Designing a helical minibinder against an Xre/MbcA/ParS antitoxin domain

This site mixes exposed tryptophans and leucines with loops rich in backbone amides. A binder has to cover the greasy side chains without stranding polar groups away from water. The target is an antitoxin Xre/MbcA/ParS toxin-binding domain-containing protein from the Telluria group. All structures and binding effects here come from prediction rather than experiment.

Target sequence: MLGAVQLDLLEDVMDKYVRAYLTEPLERVGAIRDGVEQAELVALAADLNISVQSLRKALRVKGGAYRCSADASERILGLMALIGQVDTMVHRHNPDAKFGAAAWLGNWLNNPVGALGGIRPASLLDTMAGMAILSNLLALSGSGAFA

Starting binder: MSEKEKKEQEAYNAFSKAFNDYLDAAIKLLKSVKSSGGSSSEEESVKSKLKSAFKPMLSAFLKILDKVND

In silico complex, binder last:
Amino acid sequence: MLGAVQLDLLEDVMDKYVRAYLTEPLERVGAIRDGVEQAELVALAADLNISVQSLRKALRVKGGAYRCSADASERILGLMALIGQVDTMVHRHNPDAKFGAAAWLGNWLNNPVGALGGIRPASLLDTMAGMAILSNLLALSGSGAFA
Amino acid sequence: MSEKEKKEQEAYNAFSKAFNDYLDAAIKLLKSVKSSGGSSSEEESVKSKLKSAFKPMLSAFLKILDKVND
């Protein structure tokens, strides 16, 4: 068993993603309208283990402004929620699992899904309809709260 | 990239491929149930069976990941 301090730190890193996944709808609207900070987008890219430039392209998020626009922020928060969905699924199965939900999702984003004609999940991040498709695919794993 | 990091990325990539194979089978089965006129109750039963098939795959992967991090 790892030390309690190390486990607490790992859980703290995932806490924002699980919160994004579990956010009540009206609270989510408020966060979208407030706008996500560019620093948060940079942290998200690091957690996914992909470049910031690749993430901006996938989400259609422009740099420059301190806070992202409402539409860009909706997609950023949507991707954060997908990470939270994966983390929740794994920990329902094994509460002590040391699974890097963000790192895995970053890998999965570039793996073609054969049943969808070889579509890479990253190509669906540019719309909220695409985000919903990805959430529904992940829900087939038993994470199920919203499927 | 360290050898441990390379093995971890290989494991995540293998899991991604396994998950996508699972998704392919799951989607085909659910489409087949809908095409045969299956009820929403039959769809839920199929979804439950698919979730039961997913759990051993995830458990096997978590064991692999634990060994990589040893």

The 70-residue binder presents two helices to the site and serves as the first working design. Each variant is compared with the working design of the moment. Residues numbered 89 and above belong to the target, and lower numbers to the binder.

Variant 1. With F15L, F19I and L62E, predicted binding is sharply reduced. Phe15 and Phe19 on helix 1 share the target's Trp104, while Leu62 on helix 2 meets Asn94, Ala97 and Phe99. No reliable complex emerges. Losing aromatic surface and putting a charge near Phe99 are both plausible causes.

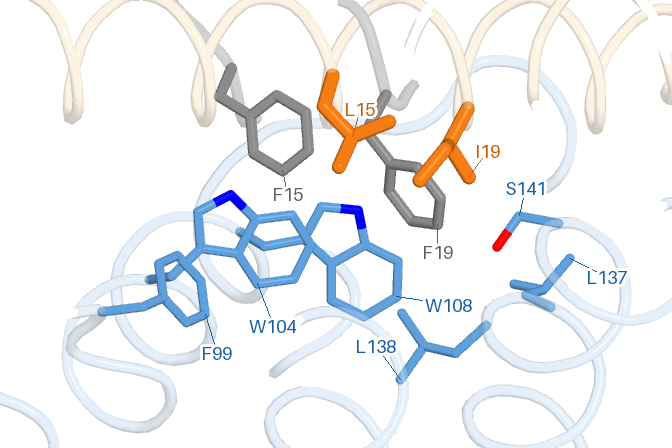
F19I and F15L near target Phe99, Trp104 and Trp108, with old side chains gray, new ones orange and target residues blue. Only one of the repeated predictions is pictured each time, with dashes for its possible hydrogen bonds; the text goes by what most predictions agree on, which may be fewer bonds.

Variant 2. The combination F15Y, Y22D and F54Y ranks far worse. Tyr22 normally lies against target Leu140 and hydrogen-bonds to its backbone, and Phe54 covers Met89 and Ser141. Every substitution adds polarity, which may be costly here, but the placement is too uncertain to single one out.

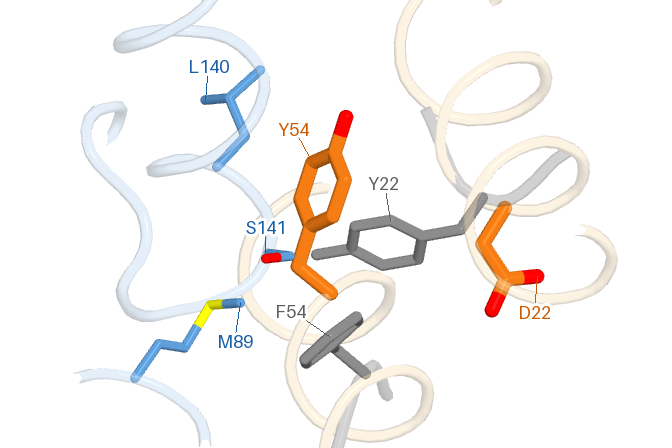
F54Y and Y22D with target Met89, Leu140 and Ser141.

Variant 3. Y12G, Y22I and A26T together are strongly disfavored by the calculation. Tyr12 touches target Phe99, Ala103, Trp104 and Asn107 and hydrogen-bonds to the Gly100 backbone, while Ala26 only grazes Leu140. The variant has no dependable binding mode, perhaps because neither glycine nor isoleucine supplies a tyrosine's ring or hydroxyl.

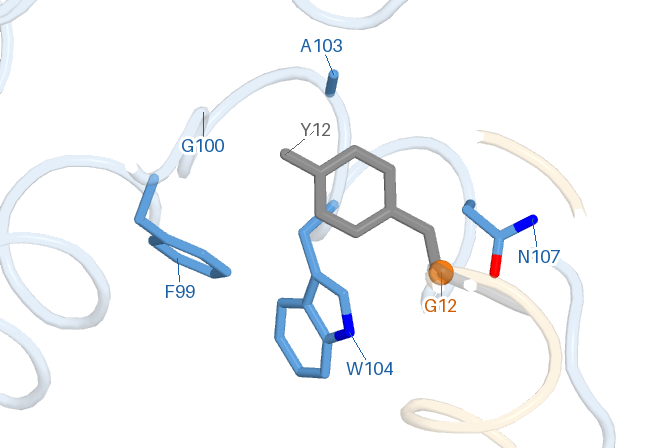
Y12G with target Phe99, Gly100, Ala103, Trp104 and Asn107.

Variant 4. N20I alone is predicted to diminish binding greatly. Asn20, on helix 1, hydrogen-bonds to target Trp108 and the backbone of Asn111 and Pro112, and touches Val113. Isoleucine's side chain cannot hydrogen-bond, which probably explains why the complex can no longer be modelled with confidence.

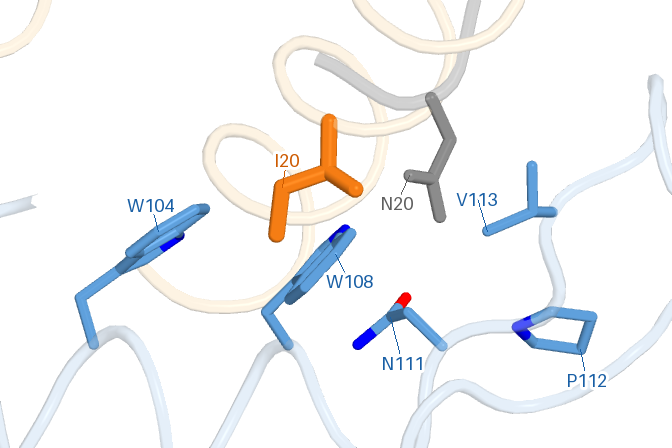
N20I laid onto the earlier design's pose, near target Trp108, Asn111, Pro112 and Val113.

Variant 5. N20T ranks worse, by a smaller margin. Threonine keeps the Trp108 hydrogen bond and the Val113 contact but loses the bonds to the target's loop backbone. Its hydroxyl seems to do only part of the job of asparagine's longer amide, which both donates and accepts.

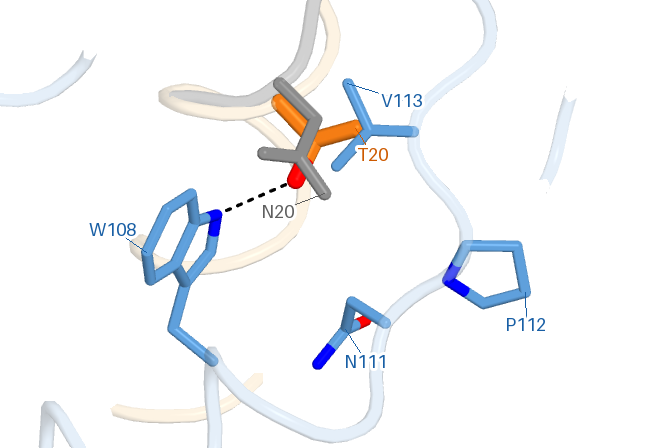
N20T with target Trp108, Asn111, Pro112 and Val113.

Variant 6. Y12Q, F19K and L23M give a design that is far inferior by the score. Phe19 ordinarily sits against target Trp104, Trp108 and Leu138, and Leu23 against Leu137 and Leu140. A lysine charge in such greasy surroundings is a likely liability, although there is no trustworthy structure and the other substitutions may contribute.

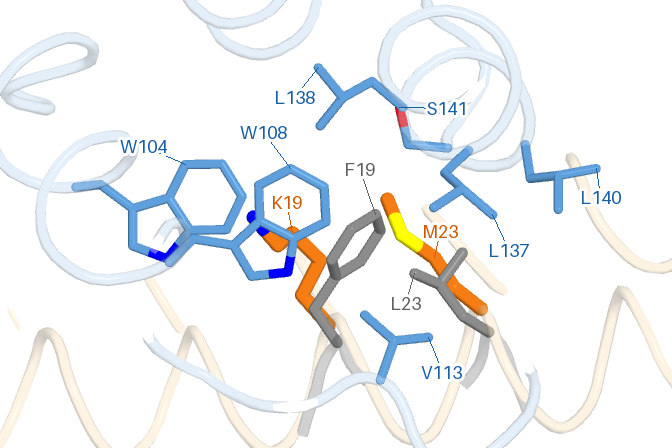
F19K and L23M laid onto the earlier design's pose, near target Trp104, Trp108, Leu137, Leu138 and Leu140.

Variant 7. L65R reduces predicted binding severely. Leu65, near the end of helix 2, rests against target Phe99, and with arginine the binder finds no convincing placement. A compact hydrocarbon apparently suits this ring better than a long, charged side chain.

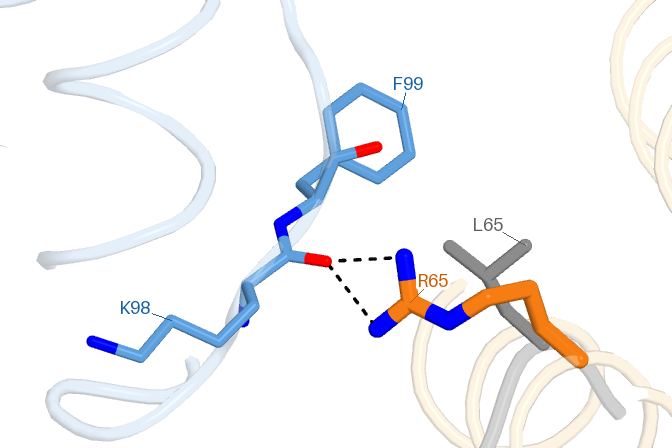
L65R with target Lys98 and Phe99.

Variant 8. K51H is predicted to boost binding. Lys51 on helix 2 touches target Gly142, and histidine keeps that contact while also reaching Phe146. Binder Ile27 gains Leu137, though Asn13 and Ser16 lose hydrogen bonds to Asn111 and Asn107, respectively. The Phe146 contact or the removal of lysine's charge may explain the gain. This becomes the working design.

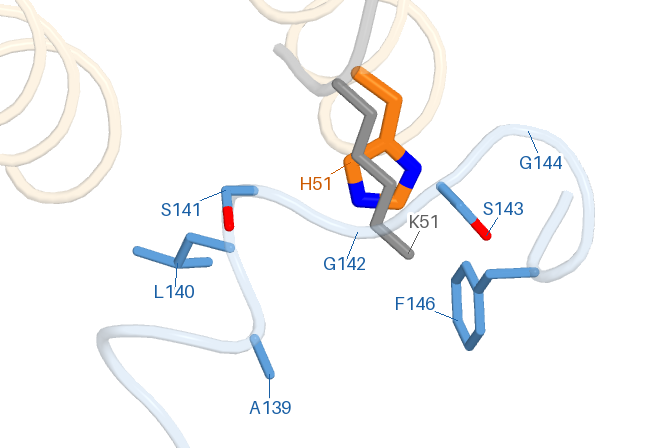
K51H with target Gly142, Ser143, Gly144 and Phe146.

Variant 9. Y22H is heavily disfavored by the calculation. Histidine touches target Ser141 instead, giving up both tyrosine's contact with Leu140 and the bond to its backbone. Binder Leu23 also leaves Leu140. The shorter ring probably cannot cover the leucine and reach its backbone at once.

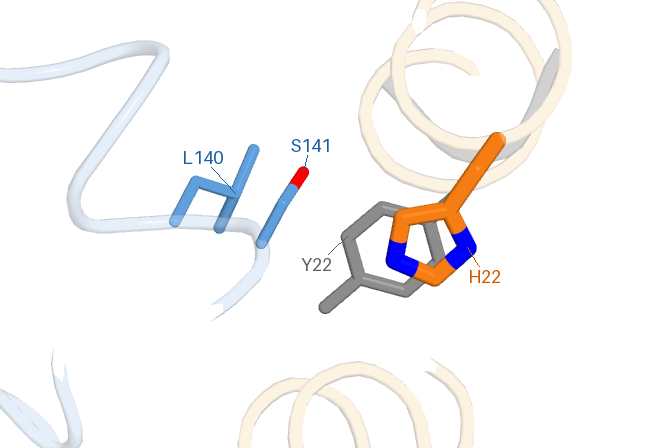
Y22H with target Leu140 and Ser141.

Variant 10. Combining Y12M, Y22H and H51S ranks much worse. Met12 touches target Ala103, Trp104 and Asn107 but lacks tyrosine's Phe99 contact and Gly100 bond. His22 again sits by Ser141, and Ser51 merely brushes Ser143 and Gly144. Since Y22H is very costly alone, this says little about the other two.

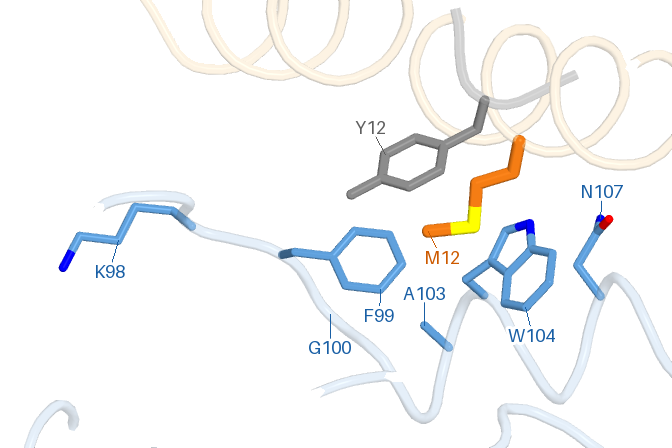
Y12M with target Phe99, Gly100, Ala103, Trp104 and Asn107.

Variant 11. F61Y is predicted to diminish binding sharply. Phe61 on helix 2 leans against target Phe99, whereas tyrosine holds no lasting contact with the target. The only chemical difference is a hydroxyl, which may lack room or a polar partner and so displace the ring.

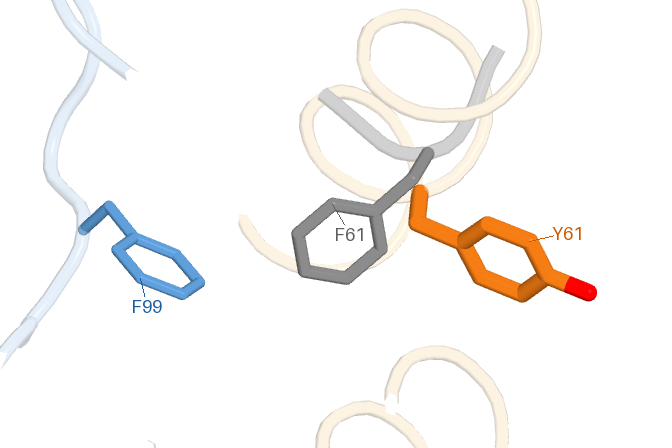
F61Y with target Phe99.

Variant 12. With L50I, predicted binding is essentially unchanged. Leu50 on helix 2 has no consistent target contact, and isoleucine only skims Leu140. Small gains and losses elsewhere seem to cancel, so the working design keeps leucine.

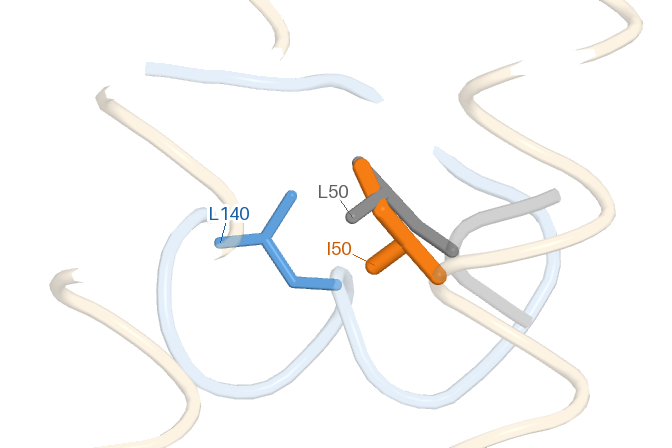
L50I with target Leu140.

Variant 13. Y22Q is much inferior by the score. Glutamine keeps none of tyrosine's hold on target Leu140. The binder shifts, and its Tyr12 trades Phe99 and the Gly100 bond for Ala103 and Asn107. As with histidine, hydrogen-bonding ability seems insufficient without tyrosine's shape and reach.

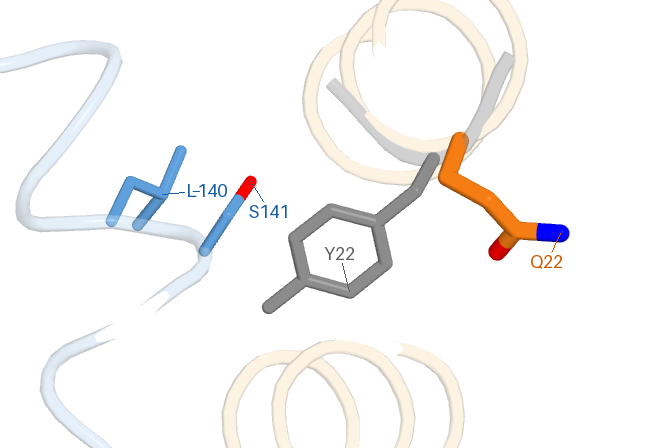
Y22Q with target Leu140 and Ser141.

Variant 14. Under N20G, L23M and L58Q, predicted binding drops steeply. Glycine removes the side chain bonded to target Trp108, methionine alters the surface facing Leu137 and Leu140, and glutamine replaces a leucine against Val90 and His93. Without a credible model of the complex, their shares cannot be separated.

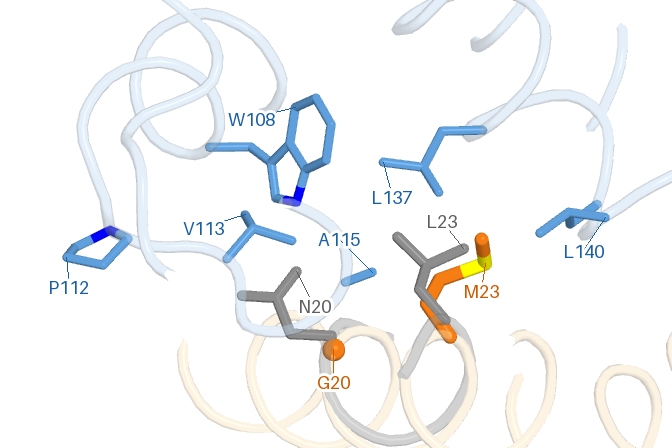
L23M and N20G laid onto the earlier design's pose, near target Trp108, Val113, Leu137 and Leu140.

Variant 15. N20W ranks far worse. Asn20 hydrogen-bonds to target Trp108 in the working design, and with tryptophan no well-defined arrangement is found. The indole is probably too bulky here. Taken with the isoleucine, threonine and glycine variants, this suggests a need for asparagine's particular size and polarity.

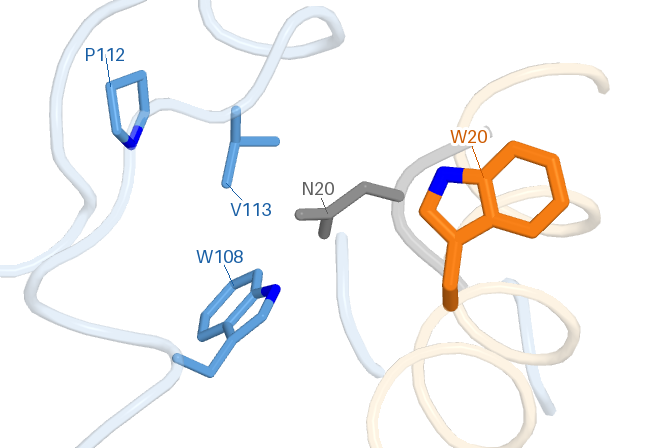
N20W laid onto the earlier design's pose, near target Trp108, Pro112 and Val113.

Variant 16. With S16T, K47R and H51S, predicted binding is improved. Thr16 preserves serine's hydrogen bond to target Trp104, and Arg47 lightly touches Leu140, where lysine had no steady contact. Ser51 keeps Phe146 but gives up Gly142, and binder Phe15 loses Phe99. These contacts do not clearly explain the gain, and no single substitution can be credited. All three enter the working design.

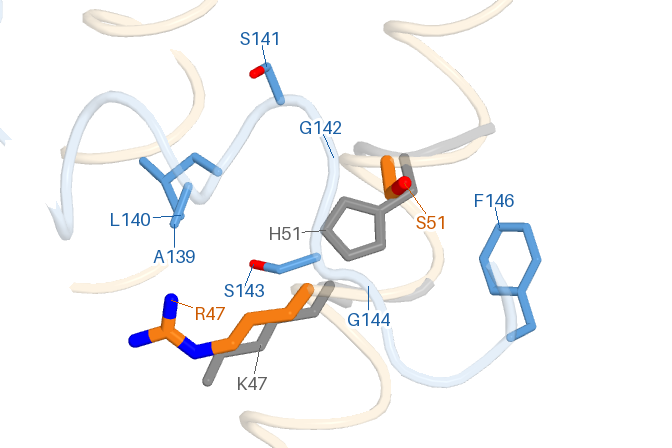
H51S and K47R with target Leu140, Gly142 and Phe146.

Variant 17. F19H, L30R and L58M are strongly disfavored by the calculation. His19 keeps target Trp104 and hydrogen-bonds to Ser141 but loses Trp108 and Leu138. Arg30 reaches Leu140 and Phe146, where leucine only grazed Leu140, and Met58 exchanges His93 for Val90. The new contacts may not repay the lost hydrophobic cover at position 19, though that substitution is not isolated.

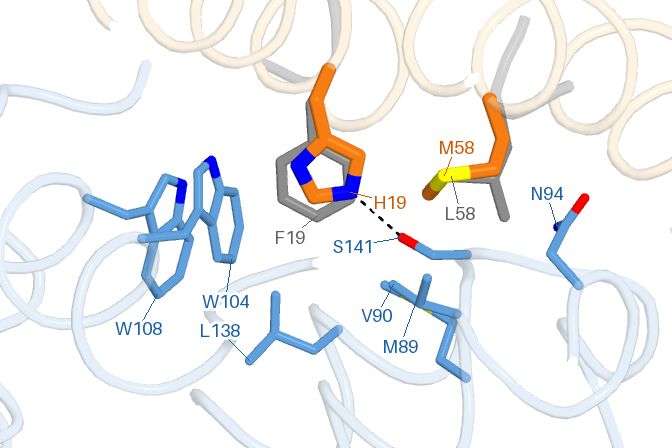
F19H and L58M with target Val90, Trp104, Trp108, Leu138 and Ser141.

The best design overall is variant 16, which differs from the start by S16T, K47R and K51S. It ranks better than the starting binder, and its interface is predicted with confidence.

Final binder: MSEKEKKEQEAYNAFTKAFNDYLDAAIKLLKSVKSSGGSSSEEESVRSKLSSAFKPMLSAFLKILDKVND

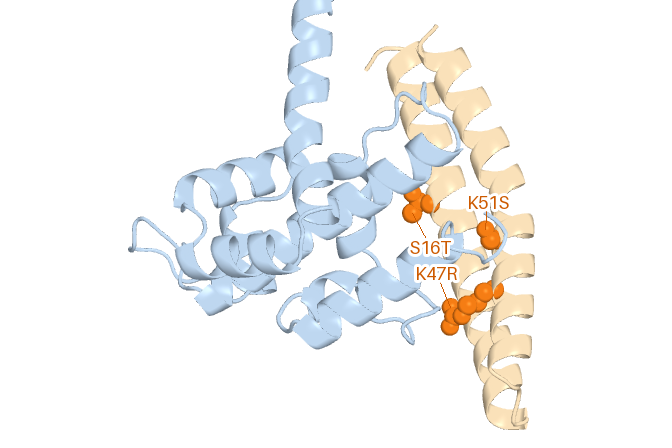
The final complex, with the target pale blue, the binder pale orange and side chains that differ from the start as orange spheres.

The predictions favor a hydrophobic face with a few precisely placed polar groups. On helix 1, they favor Tyr22 against target Leu140 and its backbone, Asn20 bonded to Trp108, and a small hydroxyl at position 16 for Trp104. Aromatic Tyr12, Phe15 and Phe19 surround Trp104, while Leu23 and Ile27 cover Leu137 and Leu140. Support for those five is less direct, since they are changed only in combinations or not at all.

On helix 2, the calculation prefers nonpolar Phe61 and Leu65 against target Phe99, with Leu58 and Leu62 covering His93, Val90 and Ala97. Position 51, beside Phe146, has more latitude: histidine ranks above lysine, and serine works alongside Thr16 and Arg47. The predictions argue against replacing Asn20 or Tyr22, and against adding a charge or even a hydroxyl at positions 61 and 65 beside the target's Phe99.